The starting design is a 126-residue nanobody that rests all three of its binding loops, the CDRs, on a largely helical patch of a polyprotein from Peronosporaceae. Every structure and binding effect described here is computed, not measured.

The target, possibly a single domain of that polyprotein: MTPRLHEFKMDAGTAMAKHLNAFDELVVGIQKLGEPVDEARQLVVLLNSLPAEYELISSIIENAKDITLTEVKEKLLKECERL

The starting nanobody: EVQLVESGGGLVQAGDSLRLSCTASGRISGLYPMAWFRQAPGKEREFVSVILRALGIIDYADSVRGRFSISADSAKNTVYLQMNSLKPEDTAVYYCAVKRGLRSYGIYVEEKYEHWGQGTQVTVSS

Here is the predicted structure of the unmutated complex.
Amino acid sequence: MTPRLHEFKMDAGTAMAKHLNAFDELVVGIQKLGEPVDEARQLVVLLNSLPAEYELISSIIENAKDITLTEVKEKLLKECERL
Amino acid sequence: EVQLVESGGGLVQAGDSLRLSCTASGRISGLYPMAWFRQAPGKEREFVSVILRALGIIDYADSVRGRFSISADSAKNTVYLQMNSLKPEDTAVYYCAVKRGLRSYGIYVEEKYEHWGQGTQVTVSS
């Protein structure tokens, strides 16, 4: 059973660290079913899971050249602290 | 830089089928929304169909739902539009487009698409 990835969303009031842990668990679960999920696809899923207050940082991330998923997660954690 | 080439248009009769192809330069396979729009004579360009495989998104304008089918071959960096049960009102120039950015908001909005093909003419006679 493959979950519909566009339905993975950050719950209101959830700490970013908790959301990122849920994201990591989703990815691991899909990979254990034999579906590879490369970093580019992970980035698409993660950015589309975020609520509206993350649109500016998401835009910056999307336009960053050669940004890694690790760097993306660090930026999101900092943005949550700022918000 | 992304360049898009459409093909497969032509003149057909009502009830016929056509398959349009859109091949992109460079690798954009499944990560970016890719859409078909069309412009009939004297009308504004309108949304037809969109695919974003990374999120499992496929959608259609109501006027073509059930008759048109969008698909992609990521290895060939190509998107297809299978058009069945064609009607004279489907007559238009069909454009392939790619949306800038990885988020799926605005995938129905023409102004959000940065890269466009030259278009391919589809004419359906009655």
């Amino acid at each position: 059973m493959t979950p519909r990835l566009h339905e993975f969303k950050m719950d209101a009031g959830t700490a970013m660290a908790k959301h990122l842990n849920a994201f990591d668990e989703l990815v691991v679960g899909i990979q254990k079913l034999g579906e590879p999920v490369d970093e580019a696809r992970q980035l698409v899923v993660l950015l589309n899971s975020l609520p509206a207050e993350y649109e500016l940082i998401s835009s910056i991330i999307e336009n960053a050249k050669d940004i890694t998923l690790t760097e993306v997660k660090e930026k999101l954690l900092k943005e949550c602290e700022r918000l | 830089e992304v360049q898009l080439v459409e093909s497969g248009g032509g003149l057909v009769q009502a009830g016929d089928s056509l398959r349009l192809s859109c091949t992109a330069s460079g690798r954009i396979s499944g990560l970016y929304p890719m859409a078909w729009f069309r412009q009939a004579p004297g009308k504004e360009r309108e949304f037809v169909s969109v695919i974003l495989r990374a999120l499992g998104i496929i959608d259609y304008a109501d006027s073509v739902r059930g008759r048109f089918s969008i698909s992609a071959d990521s290895a060939k960096n190509t998107v297809y539009l299978q058009m069945n049960s064609l009607k004279p009102e489907d007559t238009a120039v069909y454009y392939c487009a790619v949306k800038r950015g990885l988020r799926s908001y605005g995938i129905y909005v023409e102004e959000k698409y940065e890269h466009w093909g030259q278009g391919t003419q589809v004419t359906v006679s009655s």

Numbering runs sequentially along each chain, with no antibody scheme. In CDR1, L31 lies against target A40 and V44. In CDR2, A54 touches V44 and hydrogen-bonds through its backbone to target R41, while L55 nestles among target H6, V44, V45 and N48. In CDR3, L102 meets target L43, V44 and E62, R103 hydrogen-bonds to the target backbone at L47 and L50, and S104 bonds to N48. Each variant is compared with the reference, the best design up to that point.

How would binding shift if the binder took on A54→E/S104→Q?

Prediction: It would probably strengthen. E54 keeps the backbone bond and adds packing and a salt bridge with the positively charged target R41. Q104 keeps its backbone bond to target N48 but loses serine's side-chain bond. The variant cannot separate the two replacements, and both enter the reference.

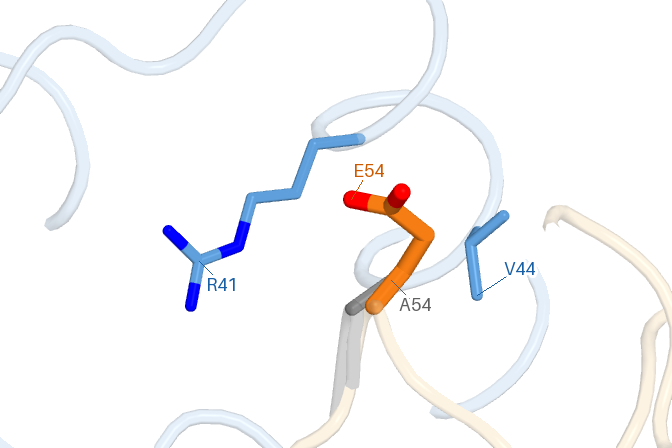
A54→E beside target R41 and V44, with the old side chain gray, the new one orange and target residues blue. Here and below, any dashes link polar atoms that lie close in one sampled model; the text counts only contacts that most of the models share.

How would L31→I/Y105→I change the interaction?

Prediction: It would strengthen it. I31 covers target A40 and V44 as leucine does, and CDR3 position 105 only grazes target E55 either way. Binder L55 picks up a backbone bond to target H6, but the local contacts do not explain the gain. Both replacements carry forward.

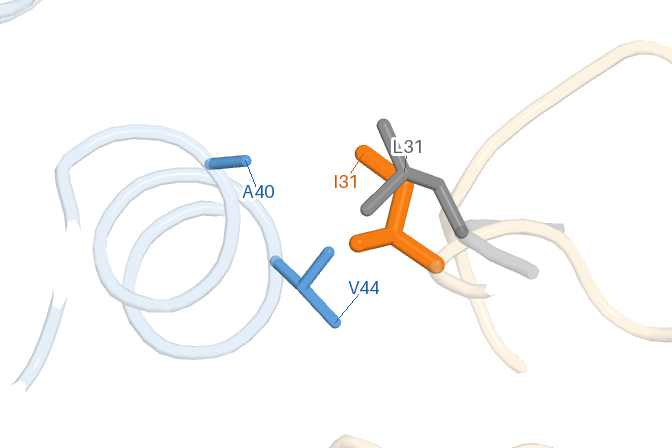
L31→I beside target A40 and V44.

True or false: G56→H would favor binding?

Prediction: False; binding would be about the same. This CDR2 glycine has no lasting target contact. Histidine hydrogen-bonds to target R41, while binder L55 loses its backbone bond to H6, perhaps an even trade. The reference keeps G56.

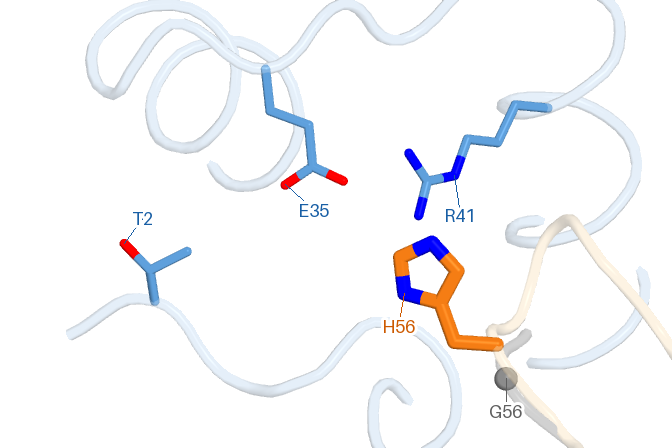
G56→H with target T2, E35 and R41.

Does R103→L make this a better binder?

Prediction: No, a far worse one. In the reference, R103 bonds to the backbone of target L47 and L50, lies along L47 and N48, and forms a salt bridge with E55. With leucine, the binder cannot be placed reliably, plausibly because a short hydrocarbon side chain supplies none of those polar links. R103 stays.

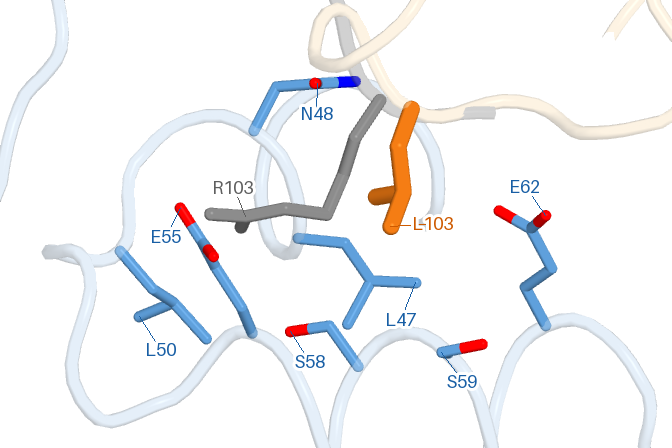
R103→L with target residues including L47, N48, L50 and E55.

Does G101→D/I105→P improve binding, or is it a liability?

Prediction: It is a major liability. The original CDR3 residues only brush target E62 and E55, respectively, yet the variant finds no dependable binding position and is dropped. Aspartate may repel E62, or either replacement may restrict the loop's shape.

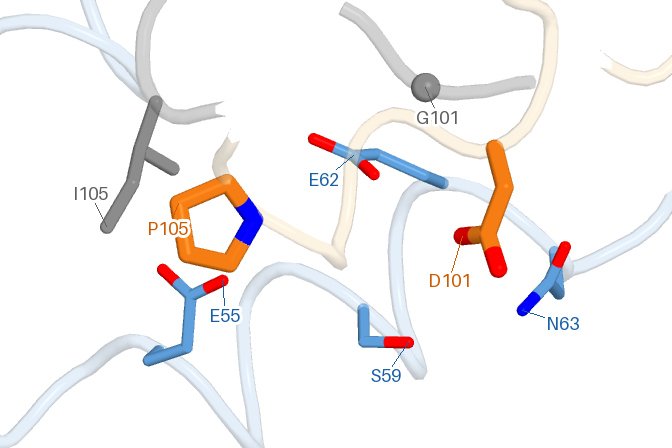
G101→D/I105→P laid onto the earlier design's pose, near target E55, S59, E62 and N63.

Can you tell whether G101→D/R103→F compromises binding?

Prediction: Yes, it does. D101 still skims target E62. F103 lies against target L47, S58 and E62 but lacks arginine's hydrogen bonds and salt bridge, and binder L102 loses its backbone bond to E62. Added nonpolar contact apparently falls short of compensating, though either replacement could be responsible. Neither is kept.

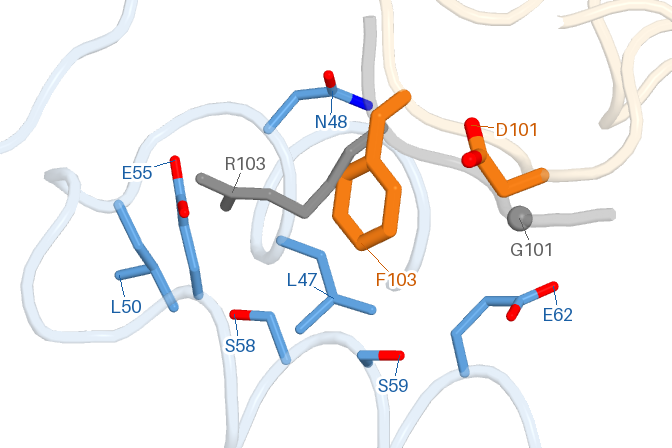
G101→D/R103→F with target residues including L47, E55, S58 and E62.

How would binding shift with G56→Y/I105→D?

Prediction: It would probably not shift. Y56 reaches target H6, a contact glycine lacks. D105 turns a glancing contact with target E55 into a meeting of negative charges, and the binder loses both R103's salt bridge and L55's backbone bond to H6. Gains and losses may cancel, and the reference stands.

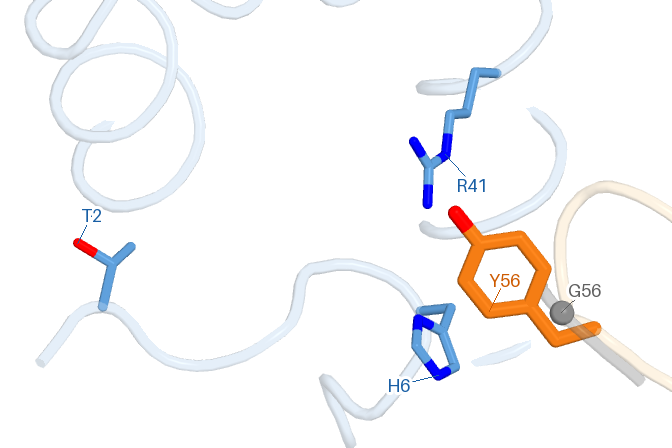
G56→Y with target T2, H6 and R41.

How would E54→P/R103→N change the interaction?

Prediction: It would weaken it greatly. No convincing complex emerges, and the variant is set aside. The pair removes the charges that bridge to target R41 and E55. Asparagine probably lacks arginine's reach, and proline may also distort CDR2.

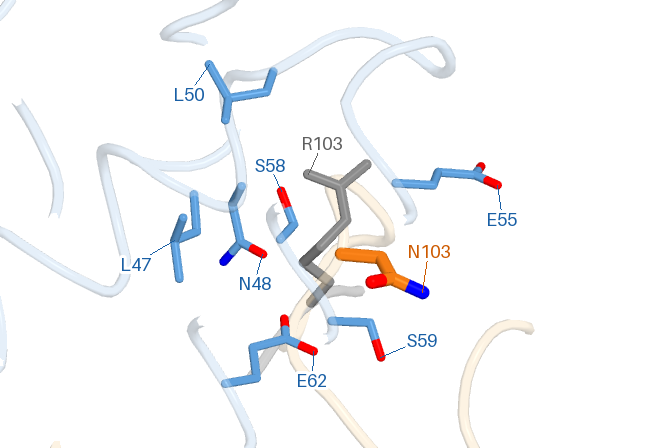
R103→N with target residues including L47, N48, L50 and E55.

True or false: relative to the reference, I57→Y would favor binding?

Prediction: True. Isoleucine at this CDR2 position makes no consistent contact, whereas tyrosine settles against target H6, whose flat ring is a natural partner for an aromatic side chain. Binder L55 also gains contact with target L5, and its bond to H6 now joins backbone to backbone. Y57 enters the reference.

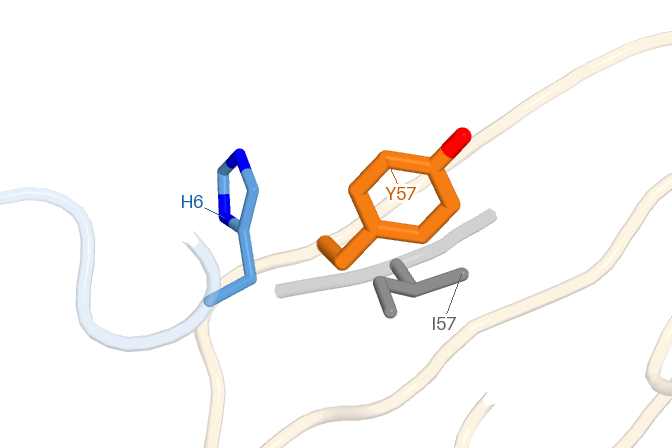
I57→Y beside target H6.

Does E54→L make the nanobody a better binder?

Prediction: No, it is much the same. Leucine gives up the salt bridge but retains the backbone bond to target R41 and the packing against R41 and V44, while binder I31 slips off V44. This suggests that covering the surface can serve as well as pairing the charge. E54 remains.

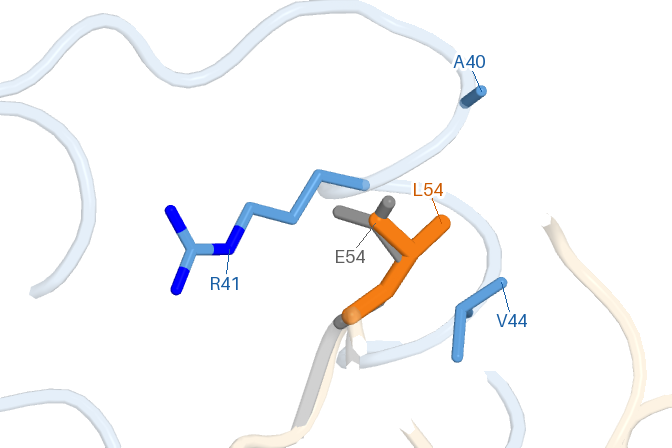
E54→L with target A40, R41 and V44.

Is R103→Q/I105→N an improvement or a liability?

Prediction: It is a liability. R103 by now bonds to the backbone of target L47, L50 and P51. The shorter, neutral glutamine keeps only the L47 bond, without the packing or the E55 salt bridge. N105, like isoleucine, hardly meets E55, and binder E54, L55 and L102 also lose polar links. Arginine's removal is the likelier cause, though it is not isolated here. The reference holds.

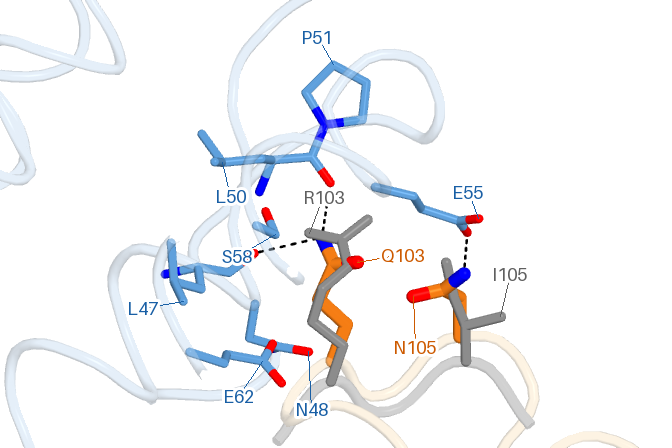
R103→Q/I105→N with target residues including L47, L50, P51 and E55.

Can you tell whether Q104→E compromises binding?

Prediction: It doesn't; it strengthens it. Glutamate preserves the backbone bond to target N48 and adds a hydrogen bond and close contact with target H6. Its carboxylate is a good acceptor for histidine, which seems to outweigh binder L55 losing its L5 contact and backbone bond to H6. E104 joins the reference.

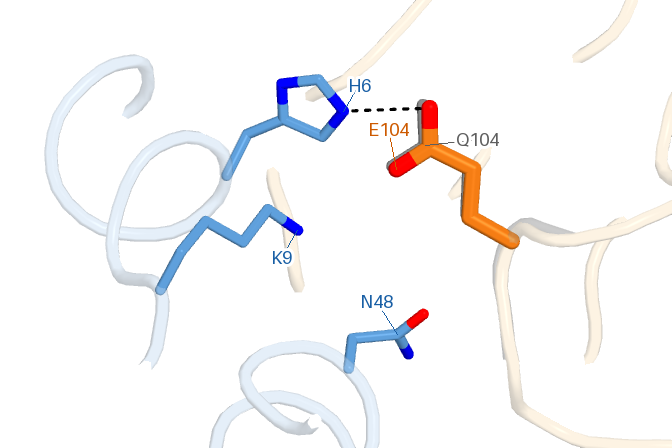
Q104→E with target H6, K9 and N48.

How would binding shift if the binder took on E54→A?

Prediction: It would likely weaken. Alanine keeps the backbone bond and V44 contact, and avoids glutamate's like-charge approach to target D38, but loses the packing and salt bridge with R41. Binder R103 also loses its bonds to the target backbone. Since leucine is tolerated here, lost bulk is a better explanation than lost charge. E54 stays.

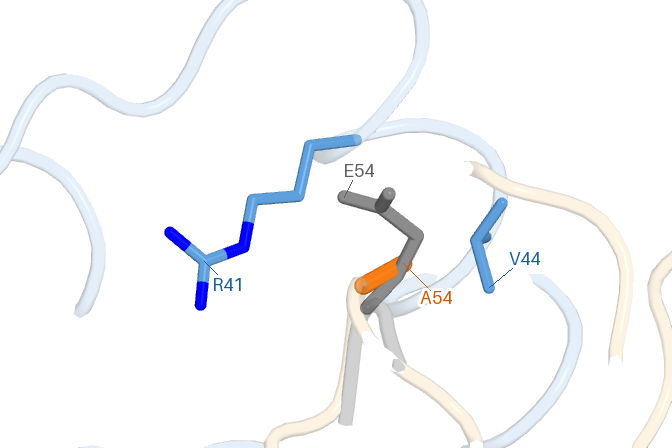
E54→A beside target R41 and V44.

How would Y57→D change the interaction?

Prediction: It would weaken it sharply. Aspartate still touches target H6, but binder E104 loses both its hydrogen bond and its packing there. A small acid offers less surface than a ring, and it may push away the similarly charged E104. Y57 is retained.

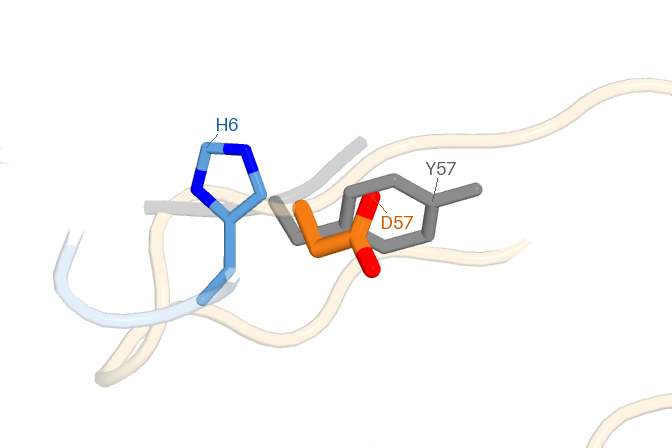
Y57→D beside target H6.

True or false: G101→L would favor binding?

Prediction: False; it would strongly disfavor it. Glycine scarcely reaches target E62, yet leucine leaves the binder without a credible docked arrangement. The loop may need glycine's small size or backbone freedom, which would also fit both D101 variants. The reference keeps G101.

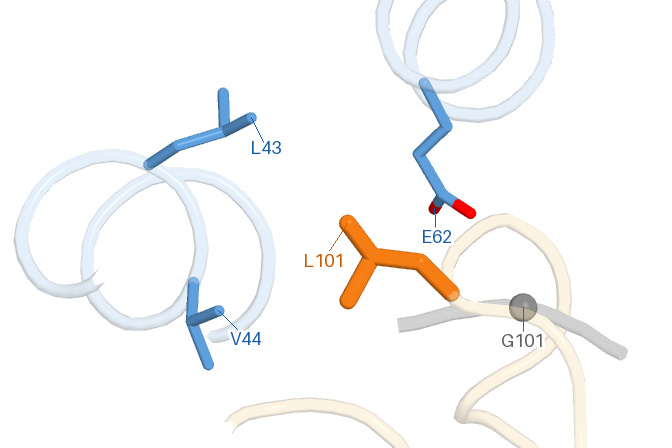
G101→L laid onto the earlier design's pose, near target L43, V44 and E62.

Does Y57→M/G101→T make this a better binder?

Prediction: No, a worse one. M57 maintains contact with target H6 and T101 stays at the fringe of E62, but binder E104 no longer rests against H6. Losing the ring, losing the glycine or both could account for the decline. Neither replacement is adopted.

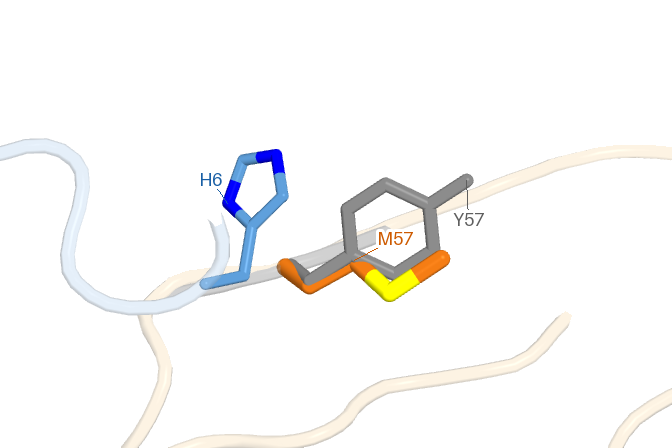
Y57→M beside target H6.

The best design overall is the reference established by Q104→E. It carries L31→I/A54→E/I57→Y/S104→E/Y105→I and is predicted to bind far better than the start, with moderate confidence in the modelled interface.

Its sequence: EVQLVESGGGLVQAGDSLRLSCTASGRISGIYPMAWFRQAPGKEREFVSVILRELGYIDYADSVRGRFSISADSAKNTVYLQMNSLKPEDTAVYYCAVKRGLREIGIYVEEKYEHWGQGTQVTVSS

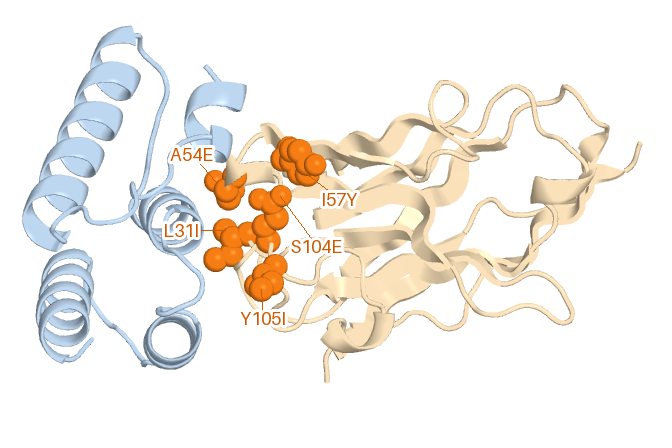
The final complex, with the target pale blue, the binder pale orange and side chains that differ from the start as orange spheres.

The predictions favor a nonpolar center ringed by specific partners. Binder I31, L55 and L102 gather around target V44, although L55 and L102 are never replaced, and I31 is tested only together with the peripheral I105. Position 103 calls for arginine, which reaches both the target backbone and E55. Target H6 is best served by tyrosine at binder position 57 and glutamate at 104. Position 54 needs a side chain large enough to lie against target R41, with glutamate and leucine doing about equally well, and position 101 does best as glycine.

Larger side chains at binder position 56 bring no predicted gain in the variants tried. The changes to avoid are alanine at 54, aspartate at 57, added bulk at 101 and the loss of arginine at 103.